An antibody Fv against the ribosomal silencing factor RsfS

A tryptophan on a β-strand, with a leucine and two acidic residues nearby, marks this binding site on RsfS from Chloroflexota. Beside the sheet lies a helix carrying glutamates and a pair of tyrosines. All structures and effects described here come from computational prediction and may not hold for real binding.

Target sequence: MILQPPEIARLVTEIASDKQAIDVVVLDVHASCSFADYFVVCSGDSERQLNAIWDSILDALKEQGVLPLHKEGPAGSGWLLADFGAVVVHIFAPAEREYYQLEQLWKDAVPVLRIQ

Starting Fv: VH: QVQLVQSGAEVKKPGASVKVSCKASGYTLTHNPVSWVRQAPGQGIEWMGWIIPYFGPPNYAQKVQGRVTMTTDRSTSTAYMDLRSLRSDDTAVYYCARRFEGSGGSDPPLPGTMVWGQGTTVTVSS VL: DVVMTQSPLSLPVTLGQPASISCRSSQSLLLKSGSTMLNWFQQRPGQSPRRLIYKASNRASGVPDRFSGSGSGTDFTLKISRVEAEDVGFYYCMQDYKTPWTFGGGTKVEIK

Folding the sequences together gives this model.
Amino acid sequence: MILQPPEIARLVTEIASDKQAIDVVVLDVHASCSFADYFVVCSGDSERQLNAIWDSILDALKEQGVLPLHKEGPAGSGWLLADFGAVVVHIFAPAEREYYQLEQLWKDAVPVLRIQ
Amino acid sequence: QVQLVQSGAEVKKPGASVKVSCKASGYTLTHNPVSWVRQAPGQGIEWMGWIIPYFGPPNYAQKVQGRVTMTTDRSTSTAYMDLRSLRSDDTAVYYCARRFEGSGGSDPPLPGTMVWGQGTTVTVSS
Amino acid sequence: DVVMTQSPLSLPVTLGQPASISCRSSQSLLLKSGSTMLNWFQQRPGQSPRRLIYKASNRASGVPDRFSGSGSGTDFTLKISRVEAEDVGFYYCMQDYKTPWTFGGGTKVEIK
Repeated sequence: MILQPPEIARLVTEIASDKQAIDVVVLDVHASCSFADYFVVCSGDSERQLNAIWDSILDALKEQGVLPLHKEGPAGSGWLLADFGAVVVHIFAPAEREYYQLEQLWKDAVPVLRIQ
Repeated sequence: QVQLVQSGAEVKKPGASVKVSCKASGYTLTHNPVSWVRQAPGQGIEWMGWIIPYFGPPNYAQKVQGRVTMTTDRSTSTAYMDLRSLRSDDTAVYYCARRFEGSGGSDPPLPGTMVWGQGTTVTVSS
Repeated sequence: DVVMTQSPLSLPVTLGQPASISCRSSQSLLLKSGSTMLNWFQQRPGQSPRRLIYKASNRASGVPDRFSGSGSGTDFTLKISRVEAEDVGFYYCMQDYKTPWTFGGGTKVEIK
């Protein structure tokens, strides 16, 4: 069975929460984004935690046959990104999340899930 | 070594448009923003906006909102800034700039390092 | 918009002597996360700007240790402990606390 974008976003959210990610948000970006349906945005307190969240998401989706089209890092930059096509995952250190305010760039985005 | 190479100088008349390119070499154009600034002759530096490659939308300074479009082309690692309805007070040197992150297997991220293009002089005169 | 005010506008210095440039913001540049979003840039004659200092006091990679930044709240200082010939040019403070990012008016450092 092939995971659909909402199922991918939900699985990513569950994994991030299990790894103690902070403020996990799923944004529905259909109305304003031409290349993705969902962004999943979360934070971690350390490079180690950023990598743990990152690796766990990549491993779990790989088990489901879902591989990223594009990955960017490293954790030392404070912003890890995994692009799964319709779902794009963003893992931030707190300062970088505040600085970039990615959630505010997409004015028509609808938060459909939030785990604090 | 990462470099940002900009397109050449332009002379334009009022009401025309200019499109400045900014090509990254040494790395692909990644998720770090490309910022655009300008510096009028004998003046300070003015921020025009930024774009996160791949993800848009751009964030524009209000002074140029409605006249500017910032885009990226991942296949060529090039950012573009298109400024329309040019006026004489748009005469300036235009720069692109971005943080160097070291992604792609080179040096680790270099905190605080910023790479600037060489600048593109745009002259708007009647 | 955050207004950034620099002084002095012109700073003639003697080689080997210290130099100091002040910058004042119209509001605090402190993020909730604890970072102060104040930058210093150097623009040598005929060149693009180069970031010297970020987050008020952190020296960017590759910047000589004669450059230092300090300050808190709304008052910031860039110091050059010993001016060298290559330090001639313009210096700008800049805030990236909120958009639009704004720059100080600049300080011309020249050898007298």

Antibody residues carry the prefix H: or L: and are numbered sequentially along each chain, while target residues have no prefix. At the outset, CDR-H1 and CDR-H2 cover the sheet around E72, W79, L81 and D83 and reach Y100 on the helix. The light chain meets E98 and Y99. Each design is compared with its parent, the best sequence so far.

The first design carries H:I52Q, at a CDR-H2 isoleucine that rests on W79. The change is predicted to be neutral for binding. Glutamine keeps that contact, while H:F55 trades F35 and L81 for Y100, L105 and W106. W79 appears to accept a polar neighbor of similar size.

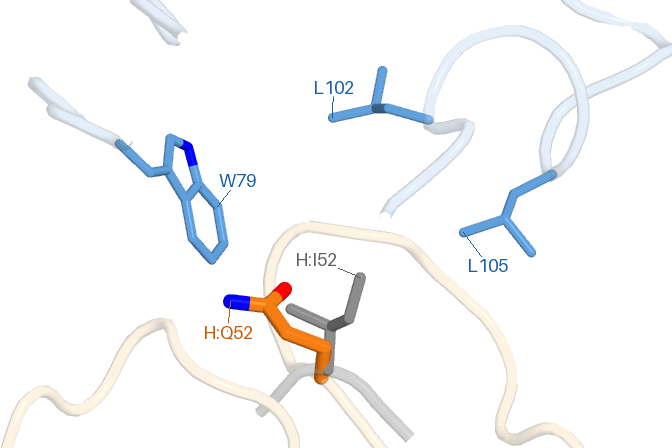
H:I52Q with target W79, L102 and L105, showing the old side chain in gray, the new one in orange and target residues in blue. In every panel, a dashed line is a polar contact in that particular model; the text goes by what most predictions agree on, which may be fewer bonds.

H:P109I replaces a CDR-H3 proline that lies against S77. All told, the variant is expected to bind no differently. Isoleucine finds no lasting partner, so the proline's contact probably contributes little.

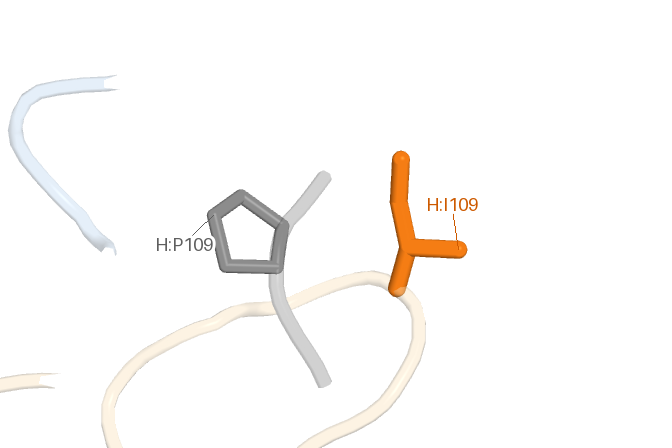
H:P109I, with the old binder laid onto the new pose and no target residue close enough to draw.

H:N32G/H:P33D alters two CDR-H1 residues, an asparagine that grazes Y100 and a proline that packs against it. With these mutations, affinity will probably stay put. The aspartate hydrogen-bonds to Y100, but the pose shifts and H:H31 loses its hydrogen bonds to E72 and its contact with L81. Gain and loss may cancel.

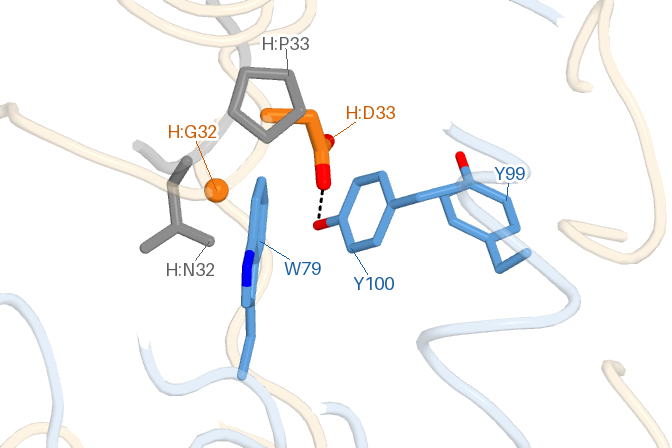
H:N32G/H:P33D with target W79, Y99 and Y100.

L:K32S/L:W101Y changes a CDR-L1 lysine that contacts E98, partly through a backbone hydrogen bond, and a CDR-L3 tryptophan that leans on Y99. The model rates the change as neutral. Serine keeps the backbone bond and adds another to E98, and tyrosine both packs on and hydrogen-bonds to Y99. The added bonds may merely replace ones these polar groups would make with water.

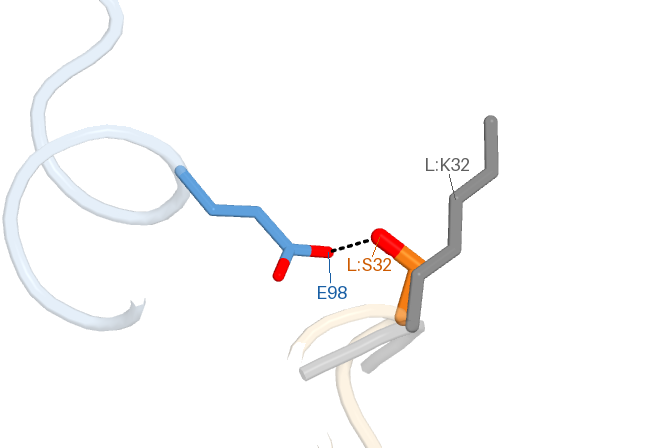
L:K32S with target E98.

H:H31L/L:M37F involves both chains. The CDR-H1 histidine hydrogen-bonds to E72 and the W79 backbone and packs against E72, W79 and L81, while the CDR-L1 methionine touches Y99. The variant is predicted to bind more weakly. No reliable pose emerges. Leucine cannot make the histidine's side-chain bonds and phenylalanine may crowd Y99, but their effects cannot be separated.

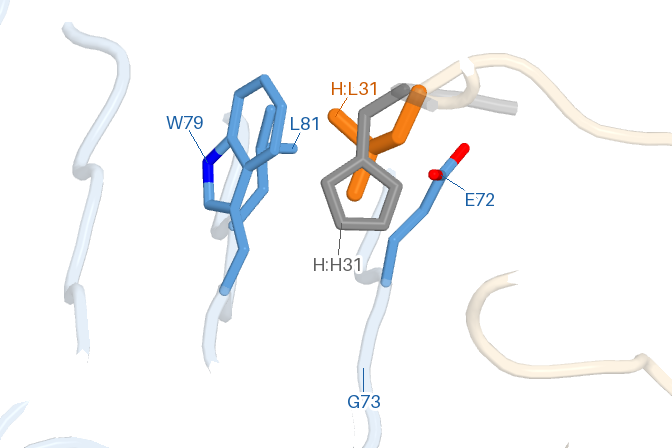
H:H31L with target E72, G73, W79 and L81.

L:D96K reverses the charge of a CDR-L3 aspartate that sits against Y99. Predicted affinity falls steeply, and the model cannot place the antibody with confidence. One packing contact hardly explains this, though a long cation may fit poorly where a short acid supports the surrounding loops.

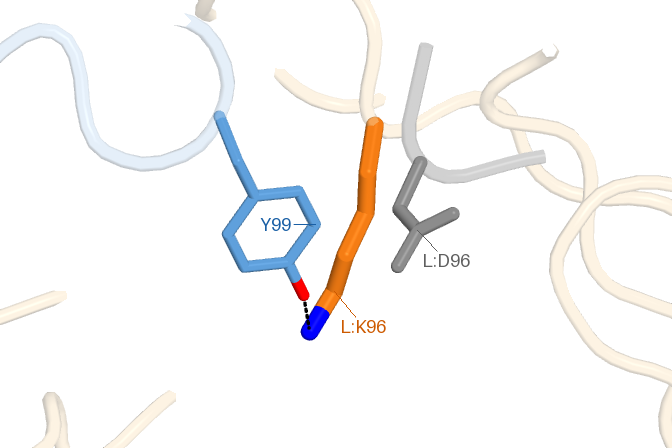
L:D96K with target Y99.

H:P109T/L:D96W replaces the proline beside S77 and the aspartate beside Y99. The change is expected to hurt binding, and it leaves the pose uncertain. Since H:P109 has already tolerated a substitution, the bulky tryptophan is the likelier cause, although this design does not isolate it.

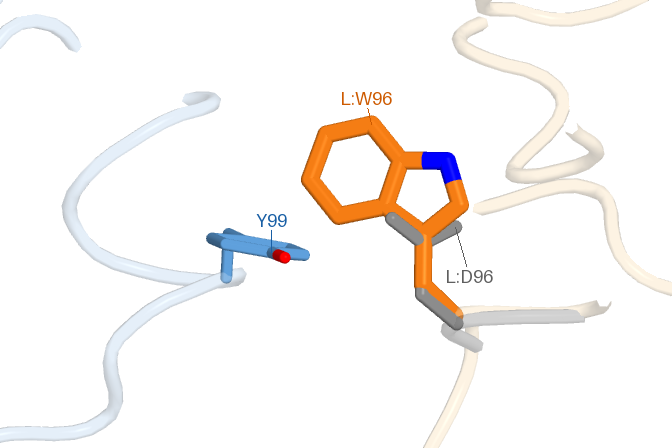
L:D96W with target Y99, the variant laid onto the earlier design's pose.

H:Y54G/H:R99Y removes a CDR-H2 tyrosine that packs against and hydrogen-bonds to D83, and replaces a CDR-H3 arginine that only brushes Y100. All told, the variant is predicted to bind far more weakly. It has no dependable pose. Glycine gives up both ring and hydroxyl, a plausible cost, but the new tyrosine could also disturb CDR-H3.

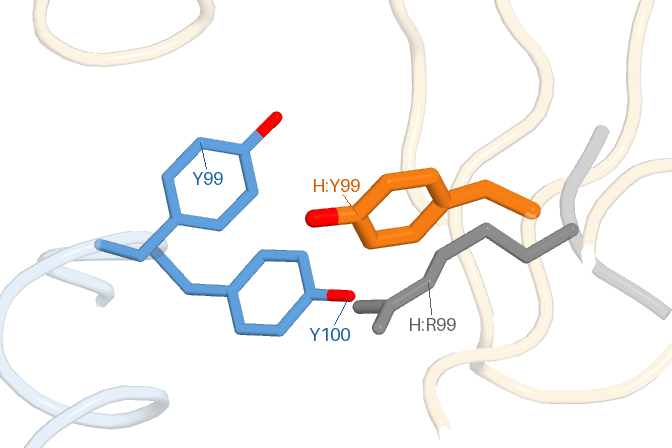
H:R99Y with target Y99 and Y100.

L:K32T returns to the lysine whose backbone bonds to E98. Here affinity will probably hold steady. Threonine, like serine, keeps the backbone bond and adds a second hydrogen bond. The main chain seems to matter more at this position than the positive charge.

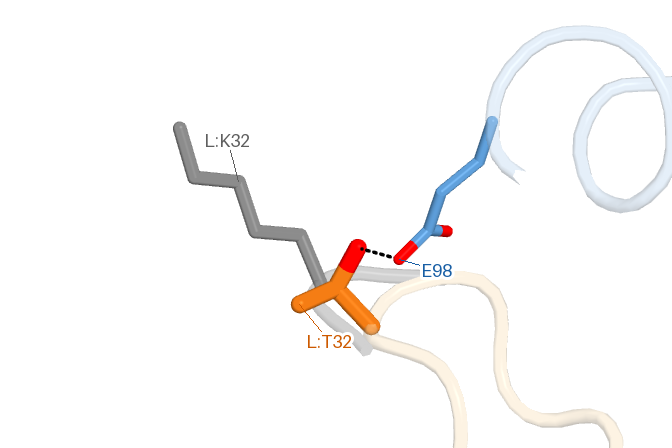
L:K32T with target E98.

H:R99N changes only the arginine at the fringe of Y100. The mutation is neutral for predicted binding. Asparagine stays just as marginal, and H:H31 loses its hydrogen bonds to E72 at no evident cost. The arginine therefore looks dispensable, which suggests that the earlier double mutant suffered from losing H:Y54 or from adding a ring here.

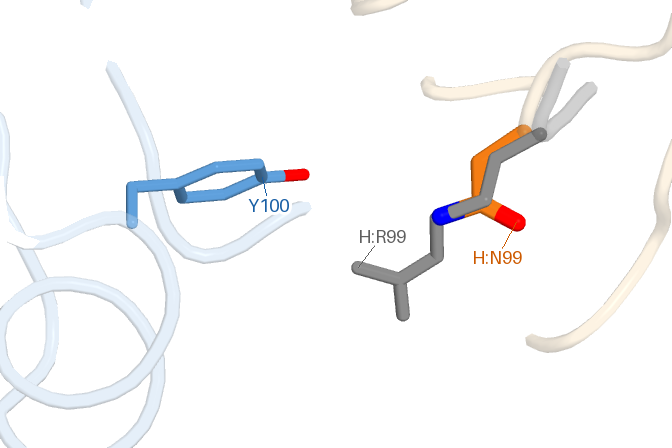
H:R99N with target Y100.

H:S103V/L:S33R replaces two serines. The one in CDR-H3 has no stable target contact, while the one in CDR-L1 packs on A95 and bonds to E98 through both backbone and side chain. The variant is expected to bind more weakly, and its placement is unresolved. Arginine may be too large for this close approach despite its complementary charge, though the valine could also be responsible.

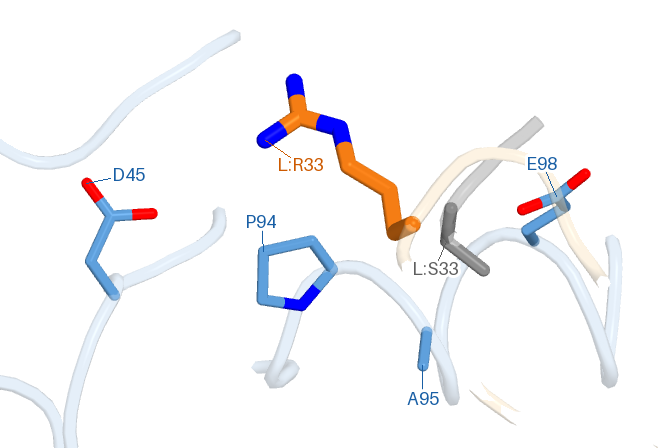
L:S33R with target D45, P94, A95 and E98.

L:D96M puts an uncharged, flexible side chain in place of the aspartate next to Y99. Affinity will probably decrease. Again there is no trustworthy pose. Lysine, tryptophan and methionine are all larger than aspartate and all lack its negative charge, so size, charge or both may matter.

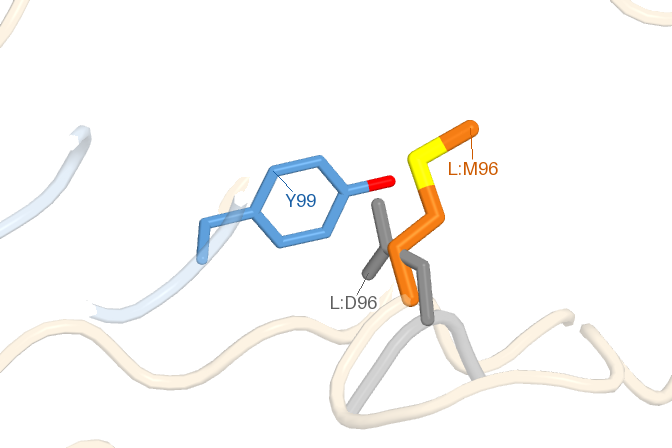
L:D96M with target Y99.

H:P109A/L:L31R changes the proline at S77 and a CDR-L1 leucine that rests on E98. The pair is predicted to leave binding much as it is. Alanine loses the contact with S77. Arginine packs on E98 and bonds to its backbone without forming a salt bridge, and H:Y54 picks up H70. Both positions appear permissive.

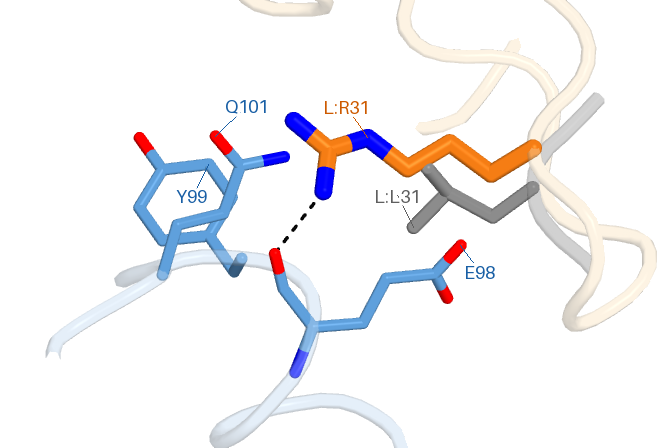
L:L31R with target E98, Y99 and Q101.

H:P57A/L:W101F trims a CDR-H2 proline that touches W106 and the tryptophan against Y99. All told, the variant is predicted to bind more strongly, and it becomes the parent. Phenylalanine retains Y99, while alanine has no consistent contact. H:R99 gains a salt bridge to E96, L:L31 reaches A95, and H:F55 exchanges L81 for L105. H:H31 loses one hydrogen bond to E72. Smaller residues may let the Fv settle closer to the helix, but neither mutation can be credited alone.

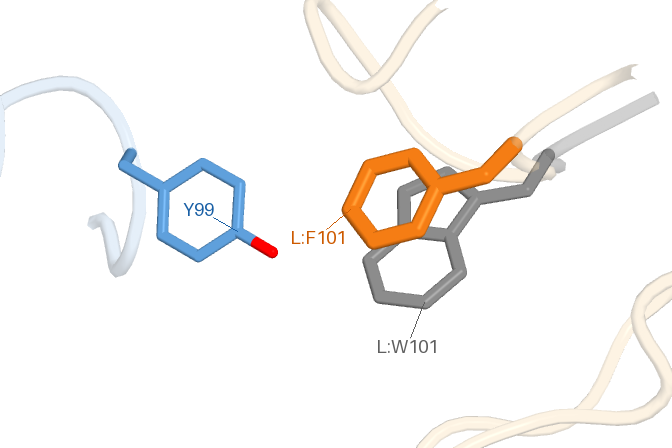
L:W101F with target Y99.

H:H31K is made on this new parent, where the histidine packs against E72, G73, W79 and L81, bonds through its backbone to E72, and bonds to the backbone of W79. Predicted affinity rises sharply, and the mutation is carried forward. Lysine keeps all of these contacts except the bond to W79. Nearby, H:Y54 gains H70 and loses F35, while H:F55 regains L81 and loses F39 and L102. The contacts alone do not explain so large a gain. Lysine's methylene chain may lie well along W79 while its charge complements the acidic surroundings, although no salt bridge appears.

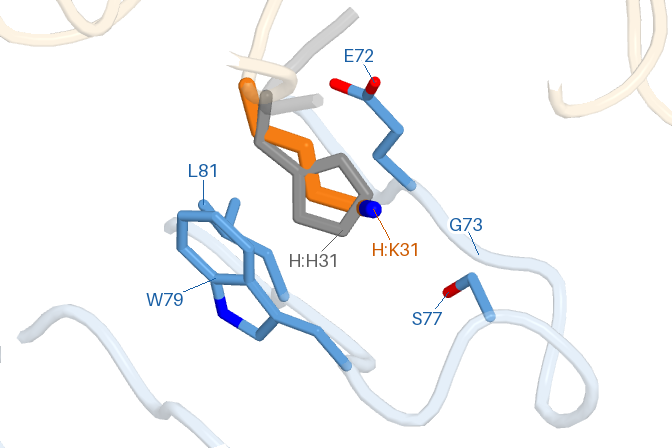
H:H31K with target E72, G73, S77, W79 and L81.

H:K31I replaces that lysine, which spans E72, G73, W79 and L81. The change is expected to hurt binding, so the parent stands. Isoleucine still touches E72 and W79 but loses G73, L81 and the backbone bond to E72, and a new hydrogen bond from H:R99 to Y99 does not compensate. A branched, uncharged side chain seems to lack the reach and polarity that suit this spot, in keeping with the earlier leucine design.

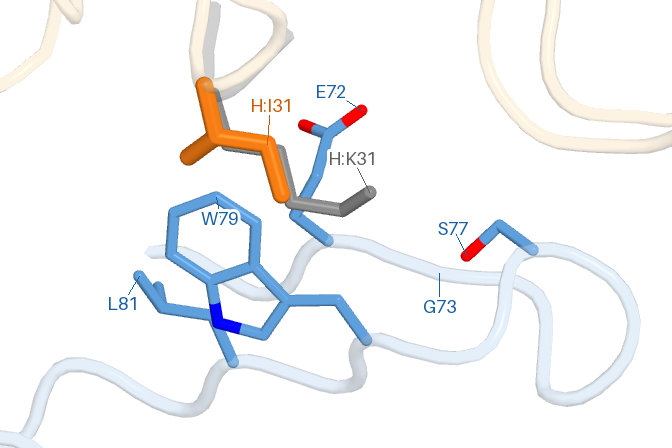
H:K31I with target E72, G73, S77, W79 and L81.

The best design overall is H:H31K/H:P57A/L:W101F, predicted to bind far more strongly than the starting Fv. Its interface is modelled with moderate confidence. In that model H:A57 does touch W106, H:T30 hydrogen-bonds to E72, and L:K55 forms a salt bridge with E96.

Final Fv: VH: QVQLVQSGAEVKKPGASVKVSCKASGYTLTKNPVSWVRQAPGQGIEWMGWIIPYFGAPNYAQKVQGRVTMTTDRSTSTAYMDLRSLRSDDTAVYYCARRFEGSGGSDPPLPGTMVWGQGTTVTVSS VL: DVVMTQSPLSLPVTLGQPASISCRSSQSLLLKSGSTMLNWFQQRPGQSPRRLIYKASNRASGVPDRFSGSGSGTDFTLKISRVEAEDVGFYYCMQDYKTPFTFGGGTKVEIK

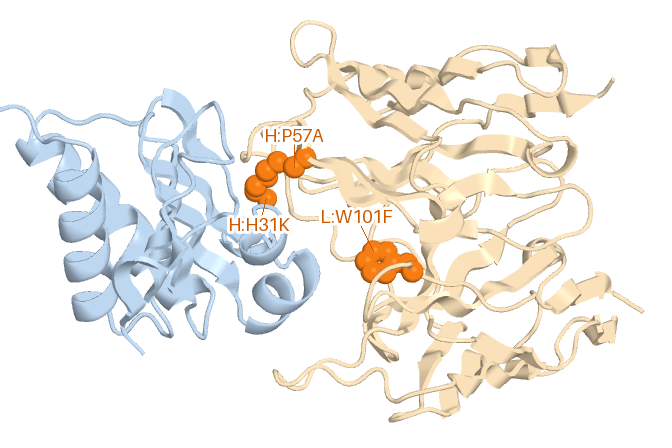
The final complex, with the target in pale blue, the binder in pale orange and side chains that differ from the start as orange spheres.

The predictions favor a binder that holds both sheet and helix. On the sheet, the clearest preference is for lysine at H:31, long and positively charged, lying across E72, G73, W79 and L81. Branched hydrophobic residues there fare poorly. The best model also keeps aromatics at H:54, where tyrosine bonds to D83, and at H:55, among F35, W79, L81, H90 and W106. On the helix, the predictions favor aspartate at L:96 and an aromatic at L:101 against Y99, best as phenylalanine paired with alanine at H:57. E98 is held by the CDR-L1 backbone and a small serine at L:33. Larger replacements for L:D96 are best avoided, as, on less direct evidence, are arginine at L:33 and glycine at H:54. H:52, H:109, L:31 and L:32 tolerate the substitutions tried, and extra hydrogen bonds at the two light-chain positions bring no predicted gain.